Student: A tyrosine on one helix of the target sits in the middle of this site, with several lysines around it. The target is an excisionase family DNA-binding protein from Bacillales.

Its sequence is: MEQGILLQRPEVDSLIRPELPPTLDVLDAAQYLKVSKYTVINRIKEGKLPAYKQGKYWRIKREWLLKYEESLGPKESNTK

The starting minibinder, 79 residues long, is: SSPEMEAIFQAAVAESAKNTAKNHPEVSVDTAKKAIEQIARGKNIDKVLANYPQLSESARDYIVEEADDVEDAMEKAQQ

Structure prediction before any mutation:
């Protein structure tokens, strides 16, 4: 089978970690974003990072985390 | 807001504060109550906890979980 595999998105983002699990807990997301777990919870409660509860704990789908990170990029990386 | 929602909120905060102080005796009921209430009302967790730098990670986790239980109780009470 195989089609071409996207070894990485060519233009830029070989830095994305393809090993992220399909569903992350708060600690996983915090490690990826390099913030505290409480910052992740804050973003969830503010409605900025989509998440759902499984029992008492937040779960975050990988695509939601990546989309969230993408929405943040320009404002800080906009250094000249 | 409604009197019944406020009564449920205050009862939940009070119980959560007592649970926190029992589980973490170094945390006063007053400290727990203030932190839980602020977080359950939607204040930024990092900012709330910054007022209590002496809290251990386990005490912080406990407080945040208790505040989440208060929010869950309020959500259920609204249904």
């Amino acid at each position: 089978m195989e089609q071409g595999i996207l070894l990485q998105r060519p233009e830029v983002d070989s830095l994305i970690r393809p090993e992220l699990p399909p569903t992350l807990d708060v600690l996983d997301a915090a490690q990826y974003l390099k913030v505290s777990k409480y910052t992740v919870i804050n973003r969830i409660k503010e409605g900025k990072l989509p998440a759902y509860k499984q029992g008492k704990y937040w779960r975050i789908k990988r695509e939601w985390l990546l989309k969230y990170e993408e929405s943040l990029g320009p404002k800080e990386s906009n250094t000249k | 807001s409604s009197p019944e929602m406020e009564a449920i909120f205050q009862a939940a905060v009070a119980e959560s504060a007592k649970n926190t102080a029992k589980n973490h005796p170094e945390v006063s009921v007053d400290t727990a109550k203030k932190a839980i209430e602020q977080i359950a009302r939607g204040k930024n967790i990092d900012k709330v906890l910054a007022n209590y730098p002496q809290l251990s990670e386990s005490a912080r986790d406990y407080i945040v979980e208790e505040a989440d239980d208060v929010e869950d109780a309020m959500e259920k009470a609204q249904q």

How does the binder meet that tyrosine?

Tutor: Binder helices 3 and 4 gather around it. It is target Y38, and binder I45, D46, L49, R60 and V64 all lie against it, while acidic residues on helix 4 pair with the target's lysines. Every structure and outcome we discuss is a computed prediction about the interface, not a laboratory measurement.

Student: What happens with D to S at binder position 46?

Tutor: D46, on helix 3, hydrogen bonds to target S36, T39 and N42 besides touching Y38. The swap is a large predicted loss. Serine keeps only the bond to N42, probably because it is too short to span that patch.

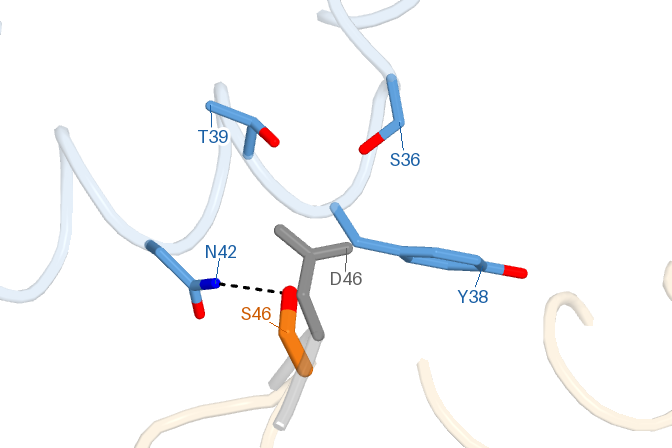
D to S at binder position 46, with the old side chain gray, the new one orange, and target S36, Y38, T39 and N42 blue. The close-ups each come from a single predicted structure, whose polar contacts are dashed; the text follows the consensus of the predictions, so the two can differ.

Student: What about I to L at position 45 with D to Q at 69?

Tutor: Binder I45 rests against target Y38, I41 and N42, its backbone bonding to N42, and binder D69 forms a salt bridge with target K56. This design is inferior by the score to its parent, meaning the best design so far. Leucine keeps the same partners, but glutamine only grazes K56. Binder D61 also loses its backbone bond to target Y38, while binder E57 gains packing against target K37. Either the altered shape or the missing charge could be responsible.

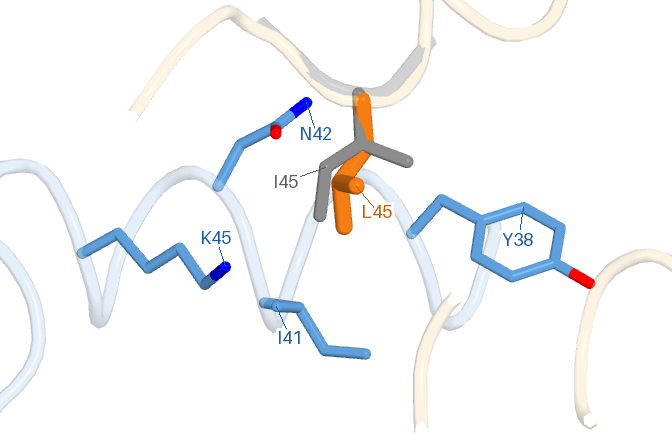
I to L at binder position 45, beside target Y38, I41, N42 and K45.

Student: And I to L at 45 together with D to Y at 46?

Tutor: In the parent both residues touch target Y38 and N42, and D46 also bonds to target S36 and T39. The pair is computed to be strongly unfavorable. No reliable bound arrangement emerges, so there are no new contacts to read. Tyrosine may be too bulky here, though its effect is not isolated.

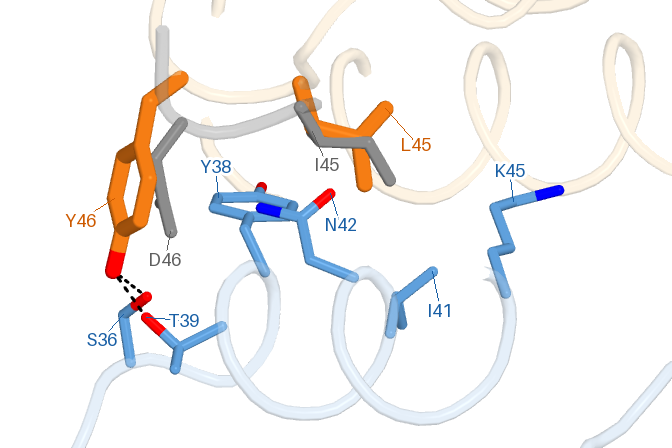
D to Y at binder position 46 and I to L at 45, among target S36, Y38, T39, I41, N42 and K45.

Student: Suppose we take N to M at 44, R to A at 60 and D to E at 68.

Tutor: Binder N44, in the loop before helix 3, hydrogen bonds to target N42. On helix 4, R60 leans on target Y38 and D68 pairs with target K53. The result is far inferior by the score, and the binder cannot be placed with confidence. Losing the asparagine's bond or uncovering Y38 might explain it, but the three swaps cannot be separated.

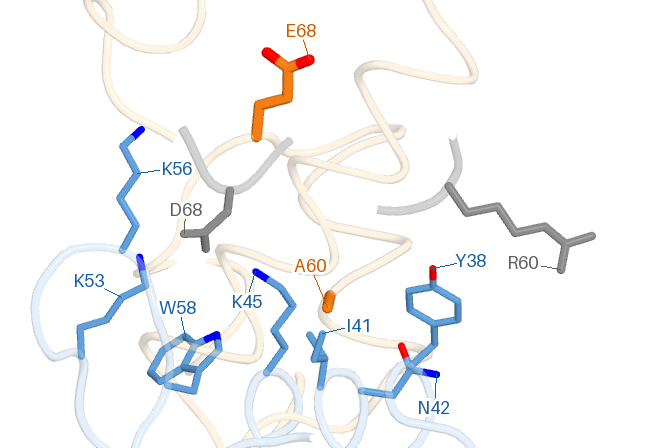
D to E at binder position 68 and R to A at 60, overlaid on the parent's pose near target residues including Y38, K53 and W58.

Student: What does D to A at 68 do alone?

Tutor: It removes the carboxylate that pairs with target K53, and it is a predicted loss. Alanine hardly reaches that lysine. A backbone hydrogen bond appears from binder I39 to target K45, but apparently does not make up for the salt bridge.

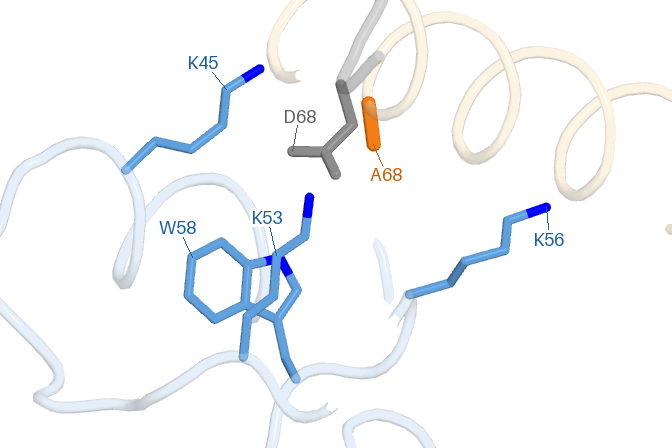
D to A at binder position 68, facing target K45, K53, K56 and W58.

Student: How about I to L at 45 with E to H at 57?

Tutor: I45 sits against target Y38, I41 and N42, and E57 makes a salt bridge with target K37. The combination is computed to be unfavorable. Leucine again preserves its contacts, while histidine gives up K37 and only brushes Y38. The lost charge pair is a plausible cause, although leucine may contribute.

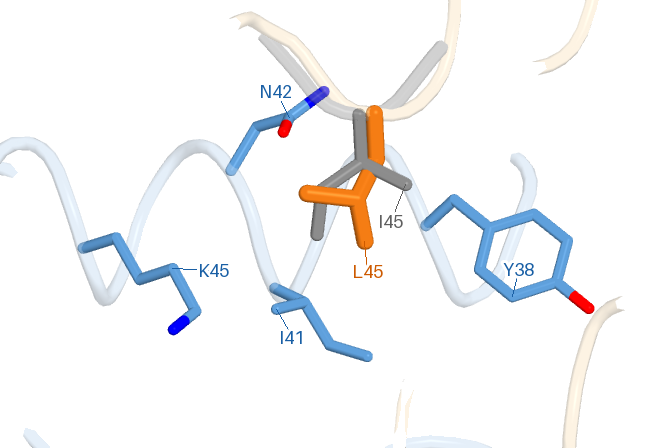
I to L at binder position 45, shown with target Y38, I41, N42 and K45.

Student: What about D to I at 46, R to F at 60 and Y to L at 62?

Tutor: D46 bonds to target S36, T39 and N42, both D46 and R60 touch target Y38, and binder Y62 has no stable partner on the target. This design is superior by the score and becomes the parent. I46 and F60 both lie against Y38, while the bonds from position 46 and from the binder D61 backbone disappear. Binder D68 trades its salt bridge for packing against target K53 and a hydrogen bond to target W58. A more hydrophobic surround for Y38 may outweigh the lost bonds, but no single swap can take the credit.

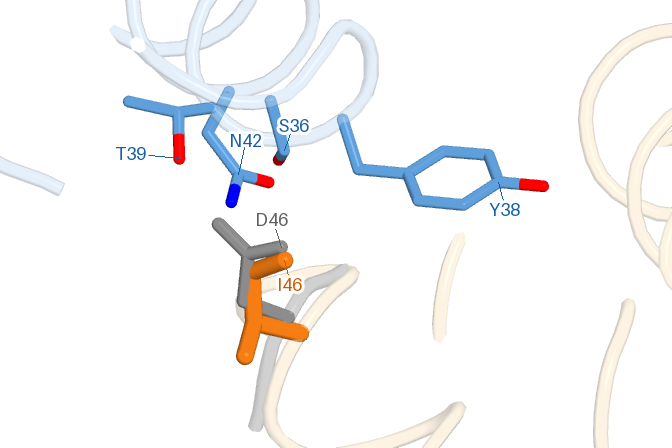
D to I at binder position 46, next to target S36, Y38, T39 and N42.

Student: From that parent, what follows from I to Q at 46, F to L at 60 and D to T at 69?

Tutor: I46 and F60 flank target Y38, and D69 pairs with target K56. The predicted loss is large. Glutamine still touches Y38 and bonds to target S36 and T39, but leucine scarcely meets Y38 and threonine has no lasting target contact. Less cover for the tyrosine may matter, perhaps along with the missing salt bridge.

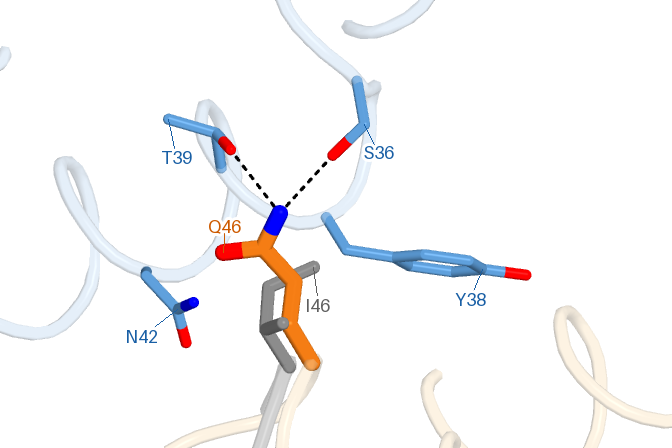
I to Q at binder position 46, near target S36, Y38, T39 and N42.

Student: And N to R at 44 by itself?

Tutor: N44 supplies a hydrogen bond to target N42. Replacing it is computed to be strongly unfavorable, and the prediction settles on no trustworthy pose. A long side chain may not reproduce asparagine's compact bond or its fit in the loop, and positive charge may suit this lysine-rich surface poorly.

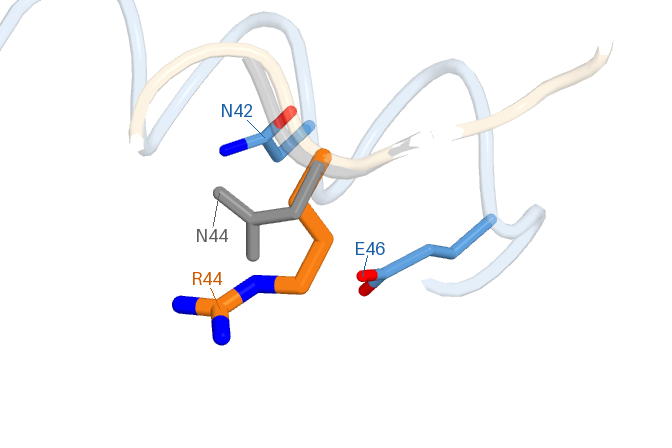
N to R at binder position 44, overlaid on the parent's pose beside target N42 and E46.

Student: What does M to L at position 5 do?

Tutor: M5, on binder helix 1, makes no regular contact with the target. The design is about level by the score, so the parent stays. Leucine makes none either, which probably explains the tie. Elsewhere, binder D68 regains its salt bridge to target K53 but loses its packing there and its bond to target W58.

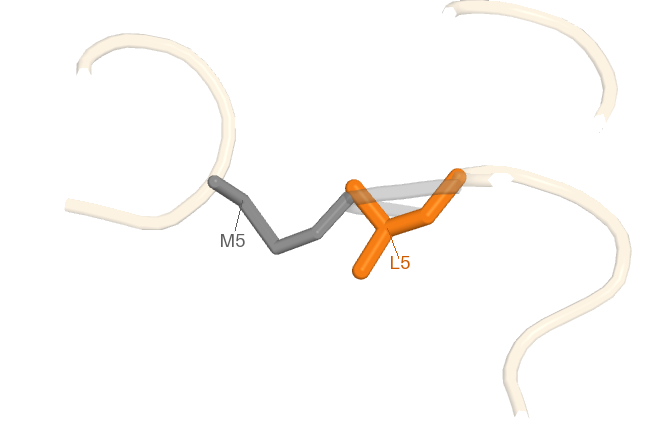
M to L at binder position 5, with no target residue close enough to draw.

Student: How do F to M at 9 and D to E at 72 fare?

Tutor: F9, on helix 1, has no consistent target contact, and D72, on helix 4, pairs with target K53. Together the swaps give a predicted gain, and both carry forward. M9 stays off the interface, E72 keeps the salt bridge, and binder D68 now forms one with K53 too. The longer glutamate may let both acids share that lysine, though an indirect effect of M9 is possible.

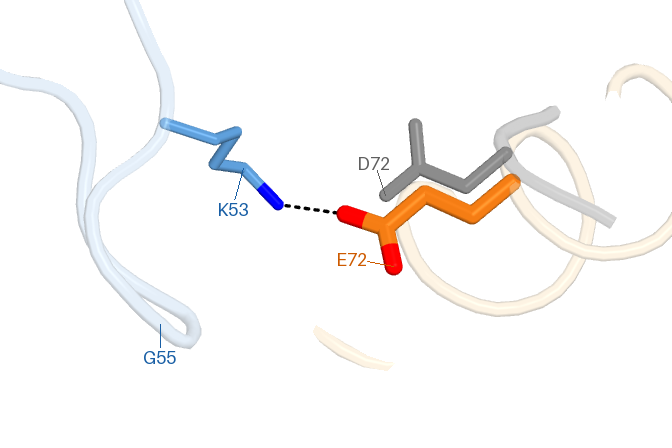
D to E at binder position 72, with target K53 and G55.

Student: What about S to D at 28 with I to P at 45?

Tutor: S28 lies in a binder loop without a steady target partner. I45 now touches target Y38, I41, N42 and K45, and keeps its backbone bond to N42. The design is far inferior by the score and has no dependable pose. Proline is the likelier cause, since it lacks a backbone NH and restricts backbone shape, but this pair does not isolate it.

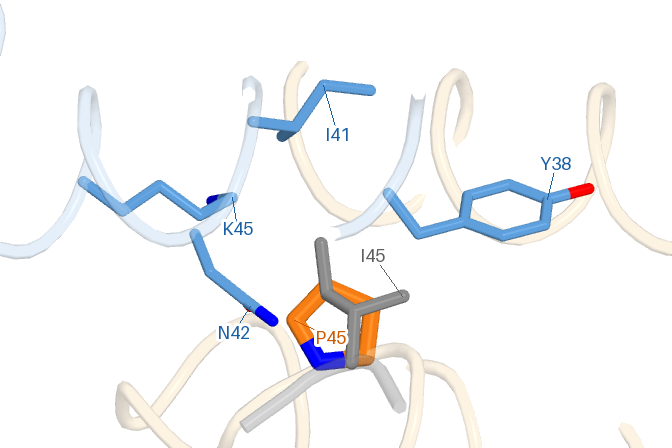
I to P at binder position 45, overlaid on the parent's pose with target Y38, I41, N42 and K45.

Student: And I to E at 46 with S to D at 58?

Tutor: I46 rests on target Y38, while binder S58 has no persistent target contact. The pair is computed to be roughly neutral and is not kept. Glutamate touches Y38 and bonds to target S36 and T39, and D58 stays clear of the target. Position 46 seems to accept a polar residue that still reaches the tyrosine, with the new bonds perhaps offsetting the cost of shedding water.

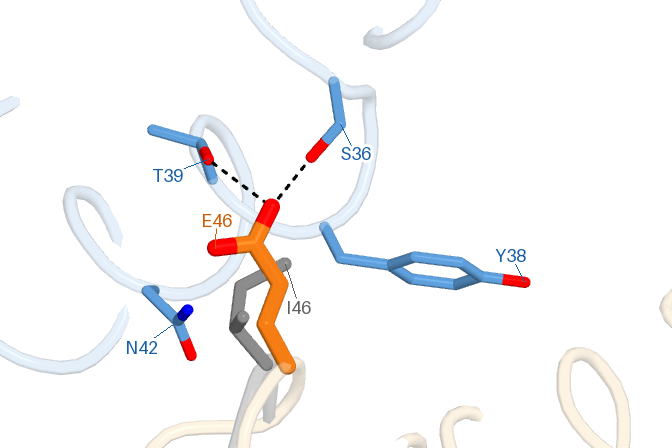
I to E at binder position 46, alongside target S36, Y38, T39 and N42.

Student: What happens with K to D at 47?

Tutor: K47, on binder helix 3, has no stable contact with the target. The charge reversal is computed to be favorable, making this the new parent. D47 forms a salt bridge with target K80, and binder I46 now lies against that lysine too. Offering an acid where there was a like charge probably draws in the end of the target chain.

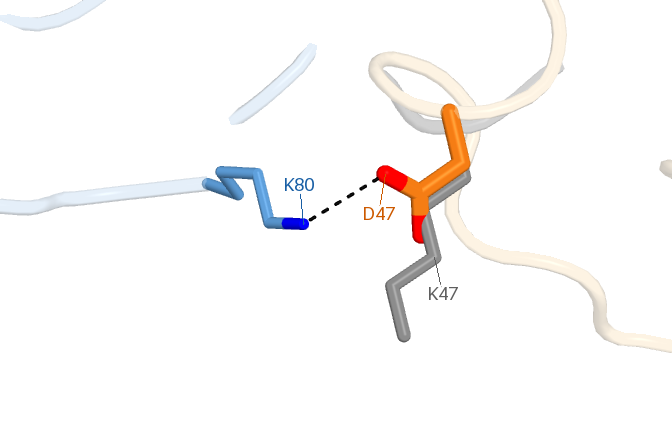
K to D at binder position 47, with target K80.

Student: How about N to Y at 44?

Tutor: N44 still hydrogen bonds to target N42 in this parent. The swap brings a large predicted loss. Tyrosine lies against target N42, E46 and K80 and bonds to target E46, but its bond to N42 is gone. Binder I45, V64 and D68 also lose packing against target K45, I41 and K53, respectively. The larger residue seems to gain local contacts at the expense of the wider fit.

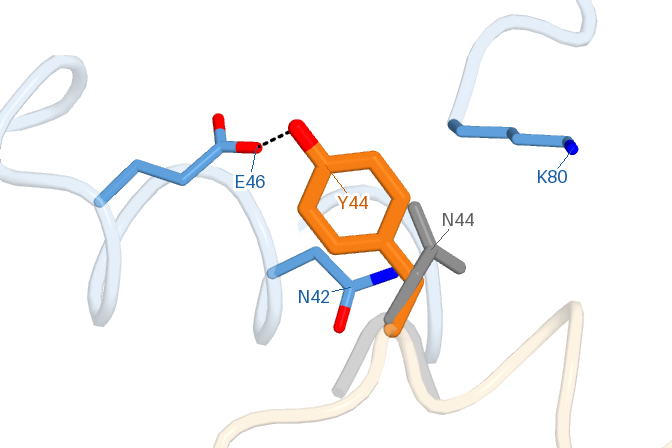
N to Y at binder position 44, near target N42, E46 and K80.

Student: What does I to P at 45 do alone?

Tutor: I45 contacts target Y38, I41, N42 and K45, with its backbone bonded to N42. This design is far inferior by the score, and its placement on the target is uncertain. Here proline alone is responsible, probably because it cannot preserve that backbone bond and packing.

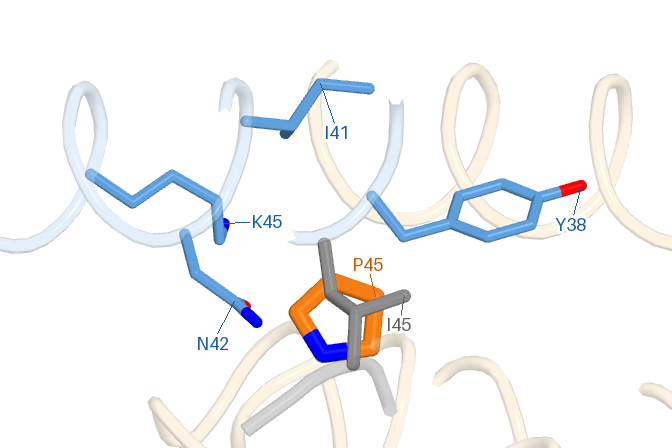
I to P at binder position 45, laid onto the parent's pose beside target Y38, I41, N42 and K45.

Student: And I to S at 46 with D to Y at 69?

Tutor: I46 touches target Y38 and K80, and D69 pairs with target K56. These swaps are computed to be strongly unfavorable. Serine only skims target S36, Y38, T39 and N42, Y69 finds no steady partner, and binder D47 loses its salt bridge to K80. As before, serine looks too small, although Y69 may add to the loss.

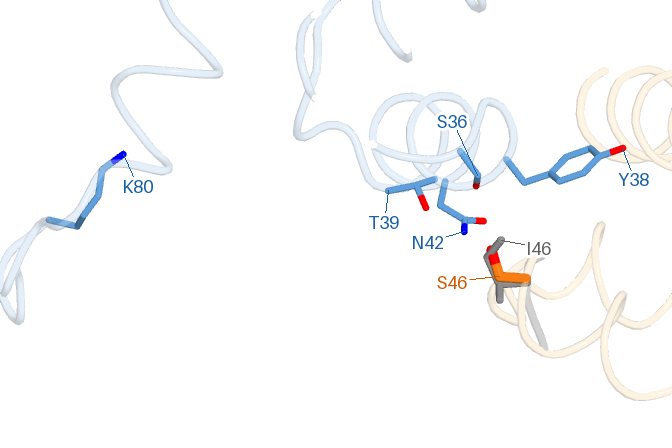
I to S at binder position 46, with target S36, Y38, T39, N42 and K80.

Student: What about D to E at 68 with D to L at 69?

Tutor: D68 forms salt bridges with target K45 and K53, lies against K53 and bonds to target W58, while D69 pairs with target K56. There is essentially no predicted change, and the parent stays. E68 keeps the K53 bridge and W58 bond and now packs against W58, but the K45 and K56 bridges are gone, with L69 off the interface. Either those bridges matter little or the new packing compensates.

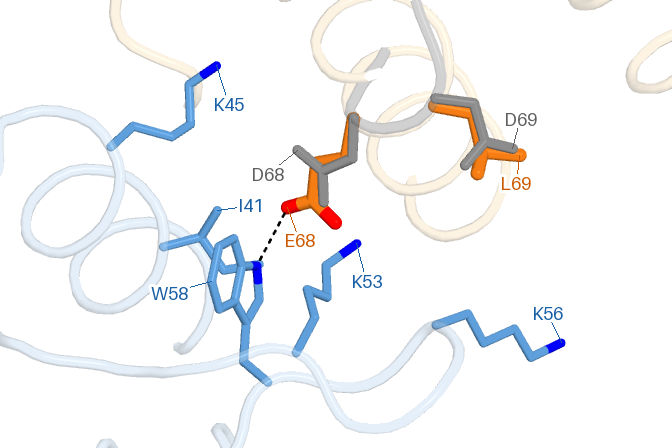
D to E at binder position 68 and D to L at 69, with target I41, K45, K53, K56 and W58.

Student: Which design comes out best overall?

Tutor: The one with F to M at 9, D to I at 46, K to D at 47, R to F at 60, Y to L at 62 and D to E at 72. It is far superior to the start by the score, and its interface is predicted with confidence.

Its sequence is: SSPEMEAIMQAAVAESAKNTAKNHPEVSVDTAKKAIEQIARGKNIIDVLANYPQLSESAFDLIVEEADDVEEAMEKAQQ

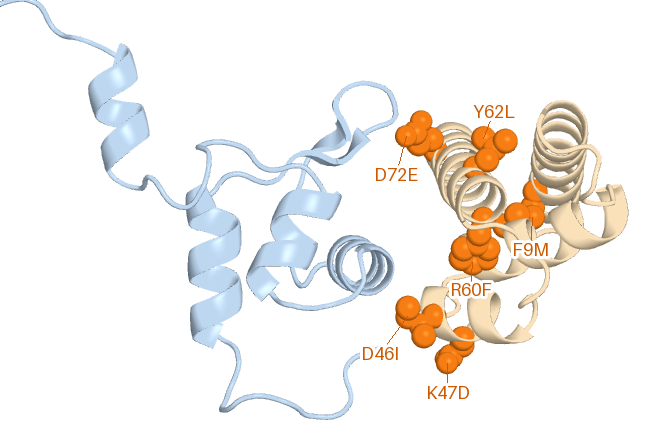
The whole final complex, with the target pale blue, the binder pale orange, and side chains that differ from the start as orange spheres.

Student: So what does this target want from a binder?

Tutor: The predictions favor a hydrophobic cradle for target Y38, built from binder I45, I46, L49, F60 and V64, with D61 adding a hydrogen bond. Beside it, they favor asparagine at binder position 44 and isoleucine at 45, which bond to target N42 through side chain and backbone, respectively. Position 46 seems to need enough reach to meet Y38, which glutamate also offers.

Around that center, they favor binder acids facing target lysines: D47 with K80, E57 and D61 with K37, D68 and E71 with K45, and D68 and E72 with K53. Single swaps support the acids at 47 and 68, whereas D69 looks replaceable, at least alongside E68.

On the binder, the predictions argue against large residues at 44, proline at 45, serine at 46 and alanine at 68. Tyrosine at 46, losing the acid at 57 and shrinking the side chain at 60 also look risky, though each appears only in combination with other swaps.